Biochemist: An aspartate on one of the target's helices meets both charged and nonpolar side chains of our 75-residue minibinder. The target is a SnoaL-like domain-containing protein from Mycobacteriales.

Target sequence: MSQLEIAPEAVAQTVAKWWFHYDEWTPDVLRAMATDDFHFVCRSDTGATDYEDFIRADLNGVDAVMAWQEAHRKDSPYPLRHNGTNVFVTGFDGTETTFSSYIFVTKIVDGKPFNLSSGIVRGAIRAGVDGAPRLSELEVVLDTRDSVRYADRSAGASVGVGDDHGAHG

Starting binder: DKKLEFAKQLAEILKDEELLEEVEKLEKKEEVTEKDVKEFIKILMRNTNVSVTYEAFLRYAESGDIKEFLRLHIH

Co-folded model of the target and the binder:
């Protein structure tokens, strides 16, 4: 079935609403904003830390994703804010509109806000039967390696051998 | 003391120097207090991607399930 391409402003709205409703934990809204086959990925593949193997999520289906999201959110502190920024459309394949964004997460420690993480978000949005945009993919890739000169950034994780996450600095 | 053991394991996995120093200080004390644990959590939350409440930390420290803790509390 051919699908409508989602306008850039609607893509940005969807990303903003996703993180807002995740942070404020409104699971019925989140579920309604996702497709039944929603694919969620969270990862870091820099080789910089041993804990990268513990943070991986690669979940298919809205039920599995919502269960993981609930566990991940419910034991997290409040406030904790996910800020999706620099959202832009990267393509359309006749069915899904794809996008990229930055993300940073803030929390309050000792009465003050801290940026605790940063990363890149990629995803896909499909129009539902009612024309409403629904997330079909959301991938969060966290920055865990210290910033270096751009020339020294090296390729990201070794995708073809992404299973090797030994302690590389 | 399960809280200290958990904190030490966590500091070693995350390889954060300030957390490791804090664990060394706690190892020298006769008693690890609630205040000590809350201070460790503040350092943890400031220096790493981990975000956790005191109550959740205690629950996982009691169970020892550090893999599930990291899976659920890294943001």

Structural biologist: That is the target's Asp75. Every structure and binding verdict here comes from computation, not measurement. Each round modifies the running best, and only improvements are kept.

Biochemist: The binder's His73, in the tail loop, rests against that aspartate. Does His73Val make the binder stick better?

Structural biologist: Yes, predicted binding improves, so it stays. Valine keeps the contact, while the binder's Met45 reaches target Pro77 and its Ser51 hydrogen-bonds to target Ser76 and Lys107. The smaller side chain may let the binder settle closer.

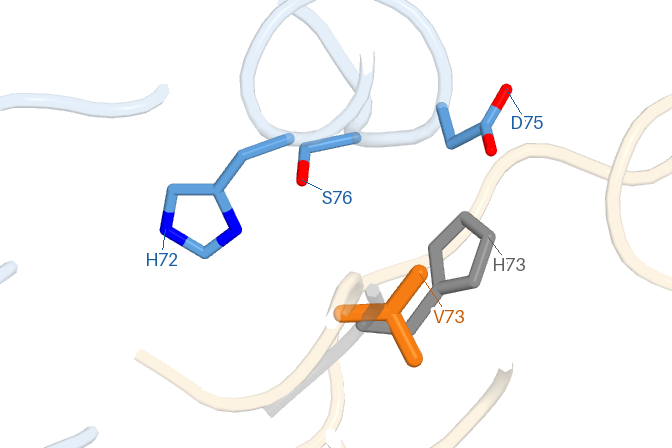
His73Val near target His72, Asp75 and Ser76, with the old side chain gray, the new one orange and the target blue. In every panel, a dashed line is a polar contact in that particular model; the discussion ignores those that don't recur across predictions.

Biochemist: Arg71, in the binder's fifth helix, grazes target Phe54, Arg56 and Trp68. Which way does Arg71Lys push binding?

Structural biologist: Nowhere; the prediction stays put. Lysine, also long and positive, brushes the same residues, though binder Lys15 loses its salt bridge to target Asp50.

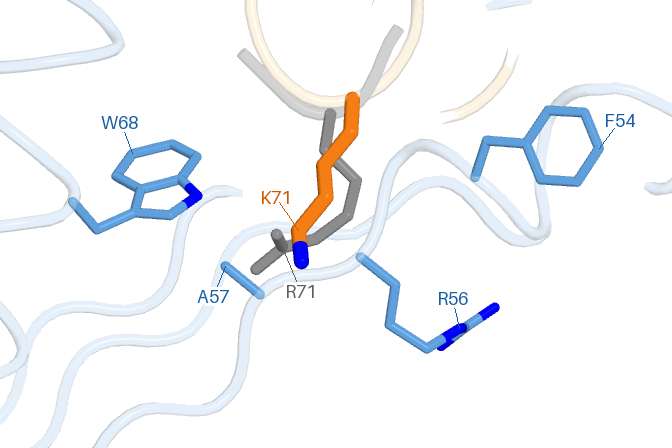
Arg71Lys with target Phe54, Arg56, Ala57 and Trp68.

Biochemist: Leu14, in the binder's first helix, leans on target Tyr51. Is Leu14Met beneficial, detrimental or neutral?

Structural biologist: Neutral, as modelled. Methionine covers the same ring, which apparently accepts either hydrophobic partner.

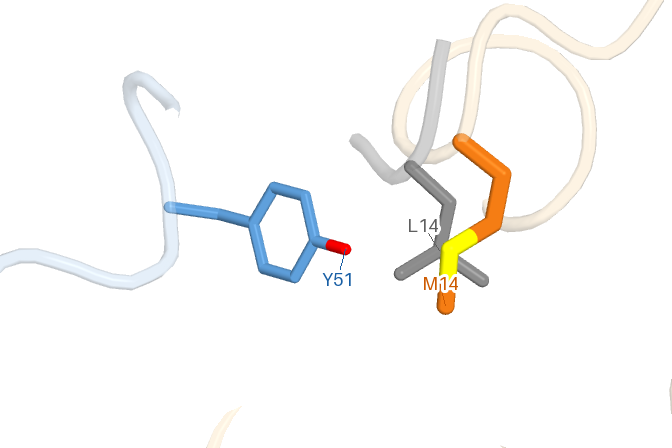
Leu14Met beside target Tyr51.

Biochemist: The binder's terminal His75 touches target Leu80 and hydrogen-bonds to His72, Ser76 and, through backbone, Ser117. After His75Phe, does binding go down?

Structural biologist: No, it is predicted to rise, giving a new running best. Phenylalanine sits among target Trp19, Tyr22, Phe40, Cys42, Trp68, His72, His82 and Val140, with a backbone hydrogen bond to His82. Burying a nonpolar ring in this largely aromatic pocket probably outweighs the lost polar bonds.

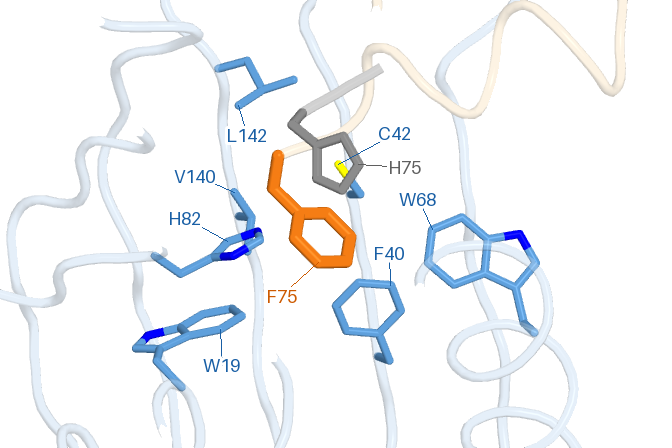
His75Phe with target Trp19, Phe40, Cys42, Trp68, His82, Val140 and Leu142.

Biochemist: Ala56, in the binder's fourth helix, sits against target Asp75. Does Ala56Lys strengthen binding?

Structural biologist: No, predicted binding is far worse, and no reliable complex emerges. Despite the complementary charge, there may be room only for a small side chain.

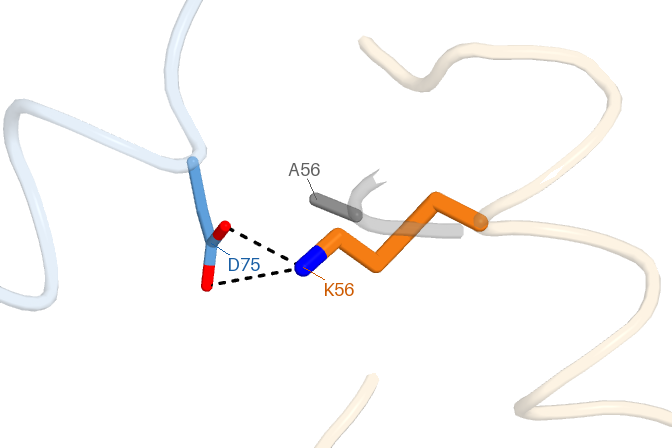
Ala56Lys beside target Asp75.

Biochemist: Binder Arg71 now touches target Trp68, while the tail's Ile74 contacts target Cys42, Ile55 and Trp68 and makes a backbone hydrogen bond to His72. Where do Arg71Phe and Ile74Val together take binding?

Structural biologist: Sharply downward in the prediction. Phe71 spreads over target residues 54 to 57 and Trp68. Val74 meets target Ile55 and Leu142, with a backbone bond to Ser117, and binder Phe75 stops packing against target His82. The tail may be seated less well, but neither substitution can be singled out.

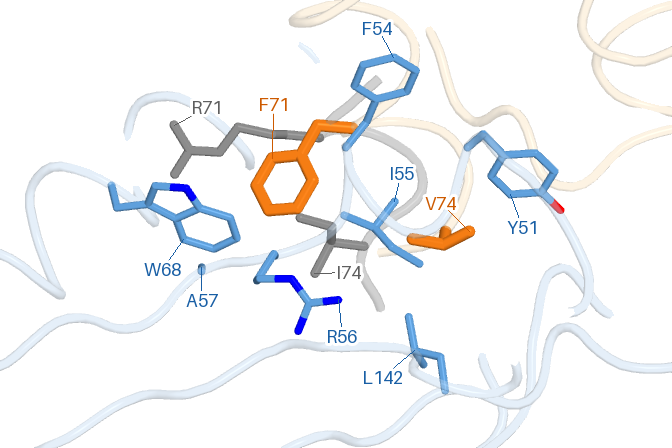
Arg71Phe and Ile74Val with target Tyr51, Phe54, Ile55, Arg56, Ala57, Trp68 and Leu142.

Biochemist: Val50, in the loop after the binder's third helix, makes a backbone hydrogen bond to target Lys107. How would you label Val50Thr?

Structural biologist: Strongly detrimental, by prediction, with no dependable binding pose. Threonine has nearly valine's shape, so perhaps its hydroxyl unsettles a loop that needs a nonpolar residue there.

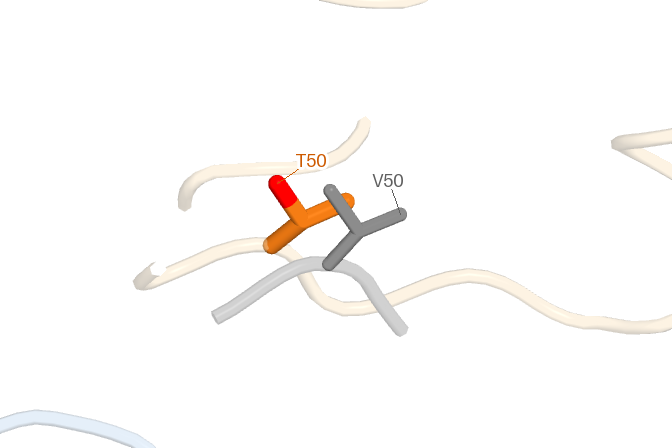
Val50Thr, with no target residue near enough to draw.

Biochemist: Ile13, in the binder's first helix, lies against target Phe54. Does binding fall with Ile13Met?

Structural biologist: No, computed binding stays level. Methionine keeps Phe54 and also reaches target Tyr51, seemingly an even trade between hydrophobic chains.

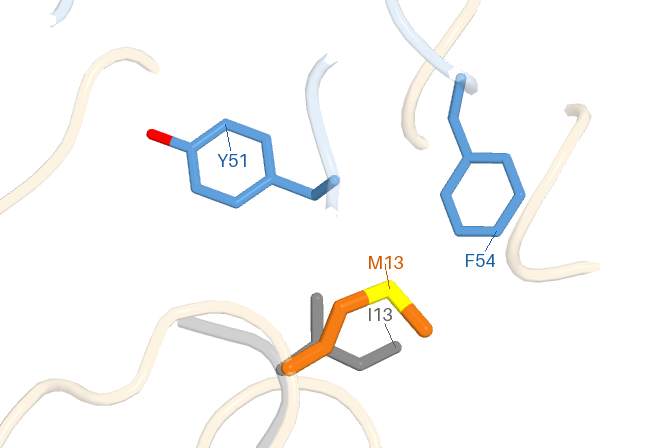
Ile13Met with target Tyr51 and Phe54.

Biochemist: The binder's loop residue Thr53 touches target Pro77 and pairs backbone to backbone with Asp75. Does Thr53Ser give a tighter grip?

Structural biologist: No, the expected grip is much weaker, and the pose becomes uncertain. Serine lacks threonine's methyl group, which may brace the loop against the proline.

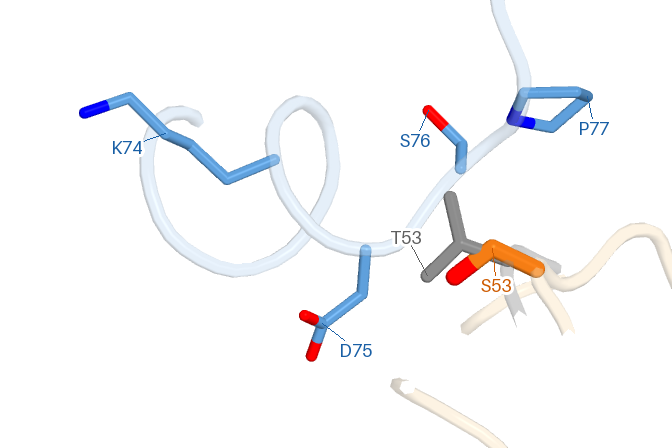
Thr53Ser with target Lys74, Asp75, Ser76 and Pro77.

Biochemist: Binder Ile13 rests on target Phe54, and Tyr60, in the fourth helix, both touches and hydrogen-bonds to target Asp75. In which direction do Ile13Tyr and Tyr60Ala move binding?

Structural biologist: Downward, as computed. Tyr13 still meets Phe54, but Ala60 makes no lasting contact, and salt bridges from binder Lys15 and Arg46 to target Asp50 and Asp110 disappear. Losing the bond to Asp75 could matter, though the pairing leaves the cause open.

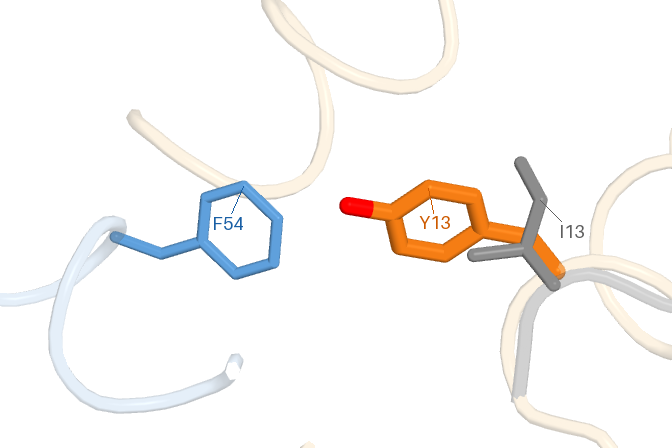
Ile13Tyr beside target Phe54, with the old binder laid onto the new pose.

Biochemist: Lys42, in the binder's third helix, touches target Val109 and forms a salt bridge with Asp110. What label does Lys42Arg get?

Structural biologist: Neutral, in the prediction. Arginine keeps the bridge but leaves Val109. Binder Arg46 loses its own bridge to Asp110, while binder Asn49 gains a hydrogen bond to the backbone of target Leu116. Either positive side chain seems to serve.

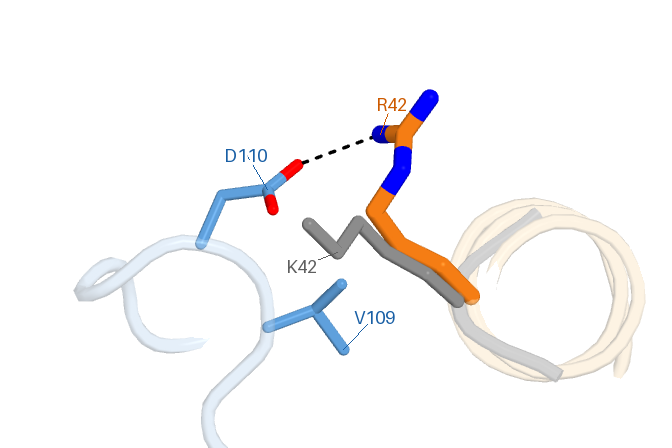
Lys42Arg with target Val109 and Asp110.

Biochemist: Back to binder Arg71, against target Trp68. Does binding drop with Arg71Tyr?

Structural biologist: No, it is predicted to hold steady. Tyrosine packs against target Arg56, Ala57 and Trp68 and hydrogen-bonds to the tryptophan. Binder Ser51 gains target Leu80, but the Lys15 salt bridge goes. Extra contacts need not bring a net gain.

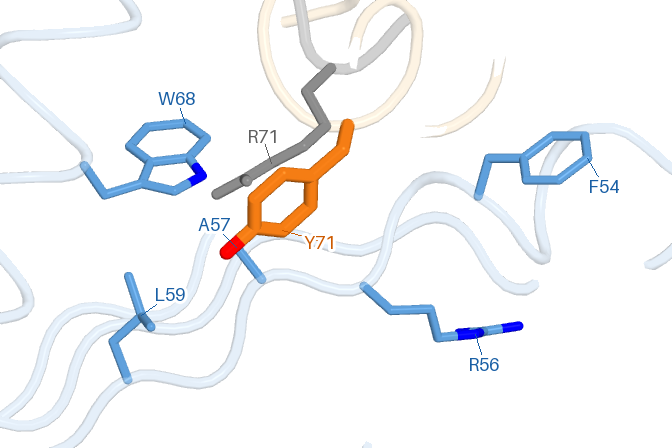
Arg71Tyr with target Phe54, Arg56, Ala57, Leu59 and Trp68.

Biochemist: Binder Phe75 occupies the target's aromatic pocket. Does Phe75Asn improve binding?

Structural biologist: No, modelled binding worsens. Asparagine hydrogen-bonds to target His72 and, through backbone, Ser117, much as histidine did, and gives up the pocket contacts. That supports nonpolar burial as phenylalanine's advantage.

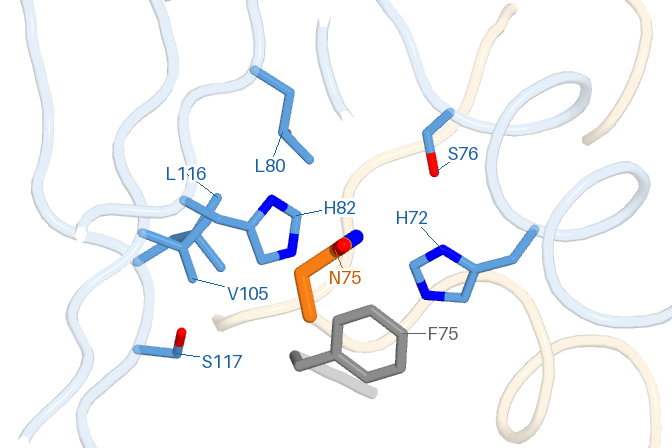
Phe75Asn with target His72, Ser76, Leu80, His82, Val105, Leu116 and Ser117.

Biochemist: The binder's loop residue Ser51 touches target Pro77 and hydrogen-bonds to Lys107. Which way does Ser51Ala send binding?

Structural biologist: Upward, by prediction, and it joins the running best. Alanine gives up the hydrogen bond but nestles against target Pro77 and Leu116. Those nonpolar neighbours probably suit a methyl better than a hydroxyl.

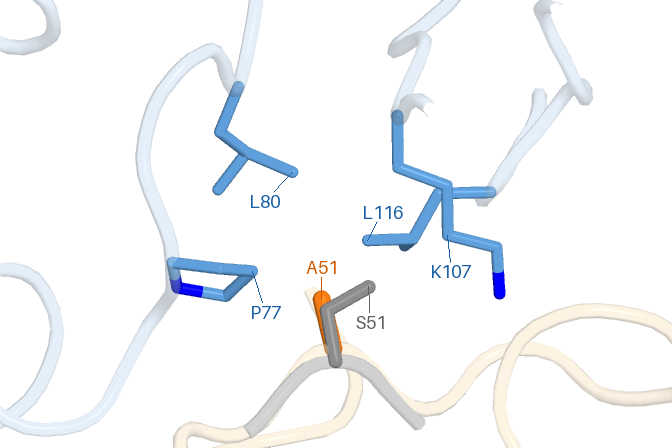
Ser51Ala with target Pro77, Leu80, Lys107 and Leu116.

Biochemist: Binder Thr53 still holds target Asp75 and Pro77, and Arg71 now hydrogen-bonds to the backbone of target Arg56. How do you classify Thr53Arg with Arg71Tyr?

Structural biologist: As heavily detrimental in the prediction, with no trustworthy pose. Arg71Tyr alone was neutral in an earlier design, so suspicion falls on Thr53Arg. With serine also faring badly, the loop may need threonine's compact, branched shape.

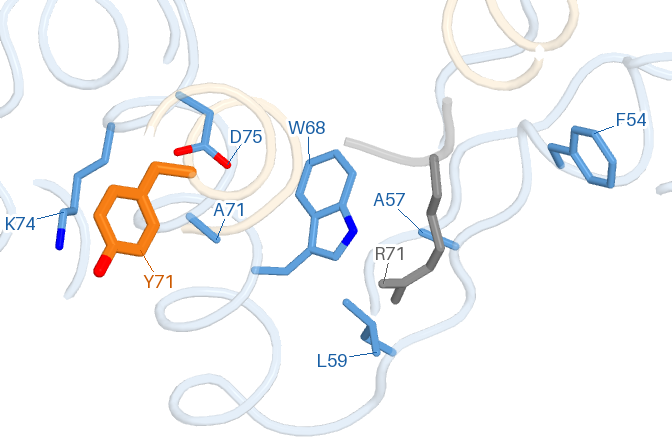
Arg71Tyr with target Phe54, Ala57, Leu59, Trp68, Ala71, Lys74 and Asp75, the variant laid onto the earlier design's pose.

Biochemist: Binder Val50 keeps its backbone bond to target Lys107, now with Ala51 next door. Does binding go down with Val50Thr here?

Structural biologist: Yes, predicted binding falls steeply, again without a credible pose. Threonine could make the same backbone bond, so the contacts alone don't explain it.

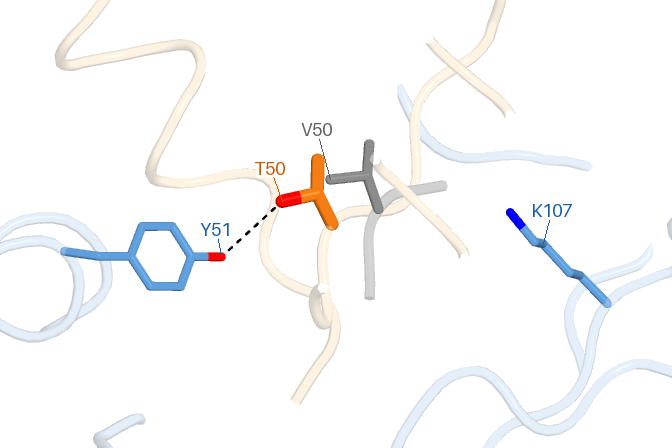
Val50Thr with target Tyr51 and Lys107.

Biochemist: Leu70, in the binder's fifth helix, lies on target Phe54, and Ile74 now contacts target Tyr51 and Ile55. Do Leu70Gly and Ile74Phe make it stick better?

Structural biologist: Yes, far better as modelled, and both are kept. Gly70 only skims target Phe54 and Ile55. Phe74 retains Tyr51 and Ile55 and adds target Ser117, Leu142 and Thr144, with a backbone bond to Ser117. Binder Arg71 gains target Trp68 and His72, while binder Leu72 moves from target Trp68 and Ala71 to Asp75. The ring may fill spare space while glycine lets the tail adjust, but their shares cannot be separated.

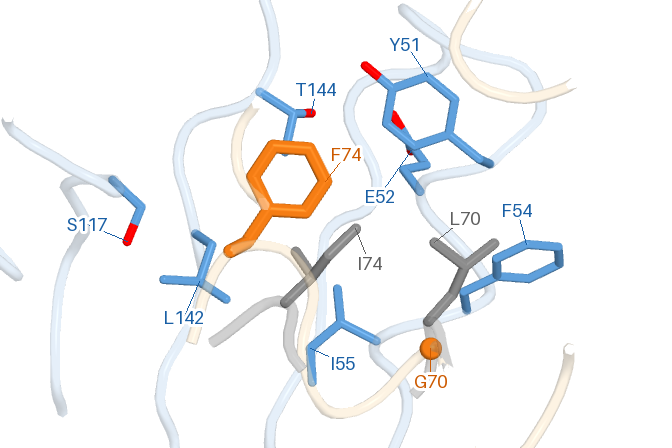
Leu70Gly and Ile74Phe with target Tyr51, Glu52, Phe54, Ile55, Ser117, Leu142 and Thr144.

Biochemist: The binder's loop residue Val52 makes only glancing contact with target Asp75 and Pro77. Where does Val52Ser push binding?

Structural biologist: Far downward in the prediction, leaving no convincing pose. Such light contact doesn't account for that; valine may instead support the loop's shape.

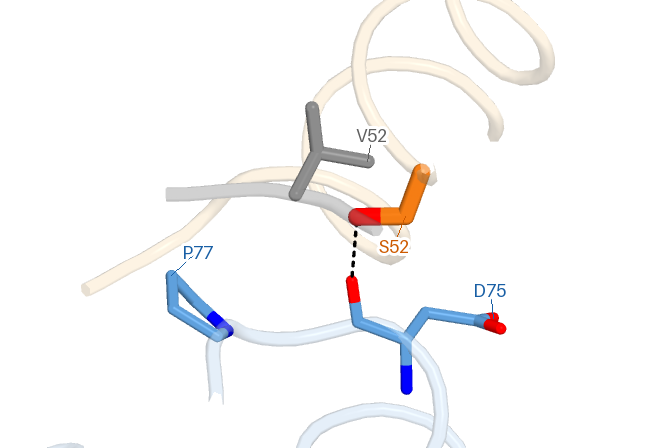
Val52Ser with target Asp75 and Pro77.

Biochemist: Which design comes out best overall?

Structural biologist: The one carrying Ser51Ala, Leu70Gly, His73Val, Ile74Phe and His75Phe. It is predicted to bind far better than the start, with a confidently modelled interface.

Final binder: DKKLEFAKQLAEILKDEELLEEVEKLEKKEEVTEKDVKEFIKILMRNTNVAVTYEAFLRYAESGDIKEFGRLVFF

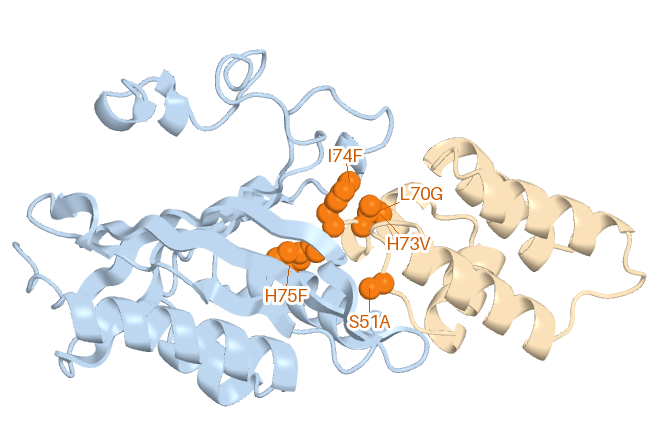
The final complex, with the target pale blue, the binder pale orange and side chains differing from the start as orange spheres.

Biochemist: So what does this target want from a binder?

Structural biologist: The predictions favor a nonpolar tail: valine at binder position 73, phenylalanine at 75 in the pocket lined by target Trp19, Phe40 and Trp68, and phenylalanine at 74 near target Leu142, supported only in combination with glycine at 70.

They also favor a compact binder loop of Val50, Ala51, Val52 and Thr53 along target Lys107, Pro77 and Asp75. Around that aspartate, the best design keeps a small residue at binder position 56, a salt bridge from Arg59 and a hydrogen bond from Tyr60.

The edges look more forgiving. Binder positions 13 and 14 accept methionine, 42 takes either lysine or arginine, and 71 tolerates lysine or tyrosine. The predictions argue against polar side chains at binder positions 50, 51, 52 and 75, a long one at 56, and replacing the threonine at 53.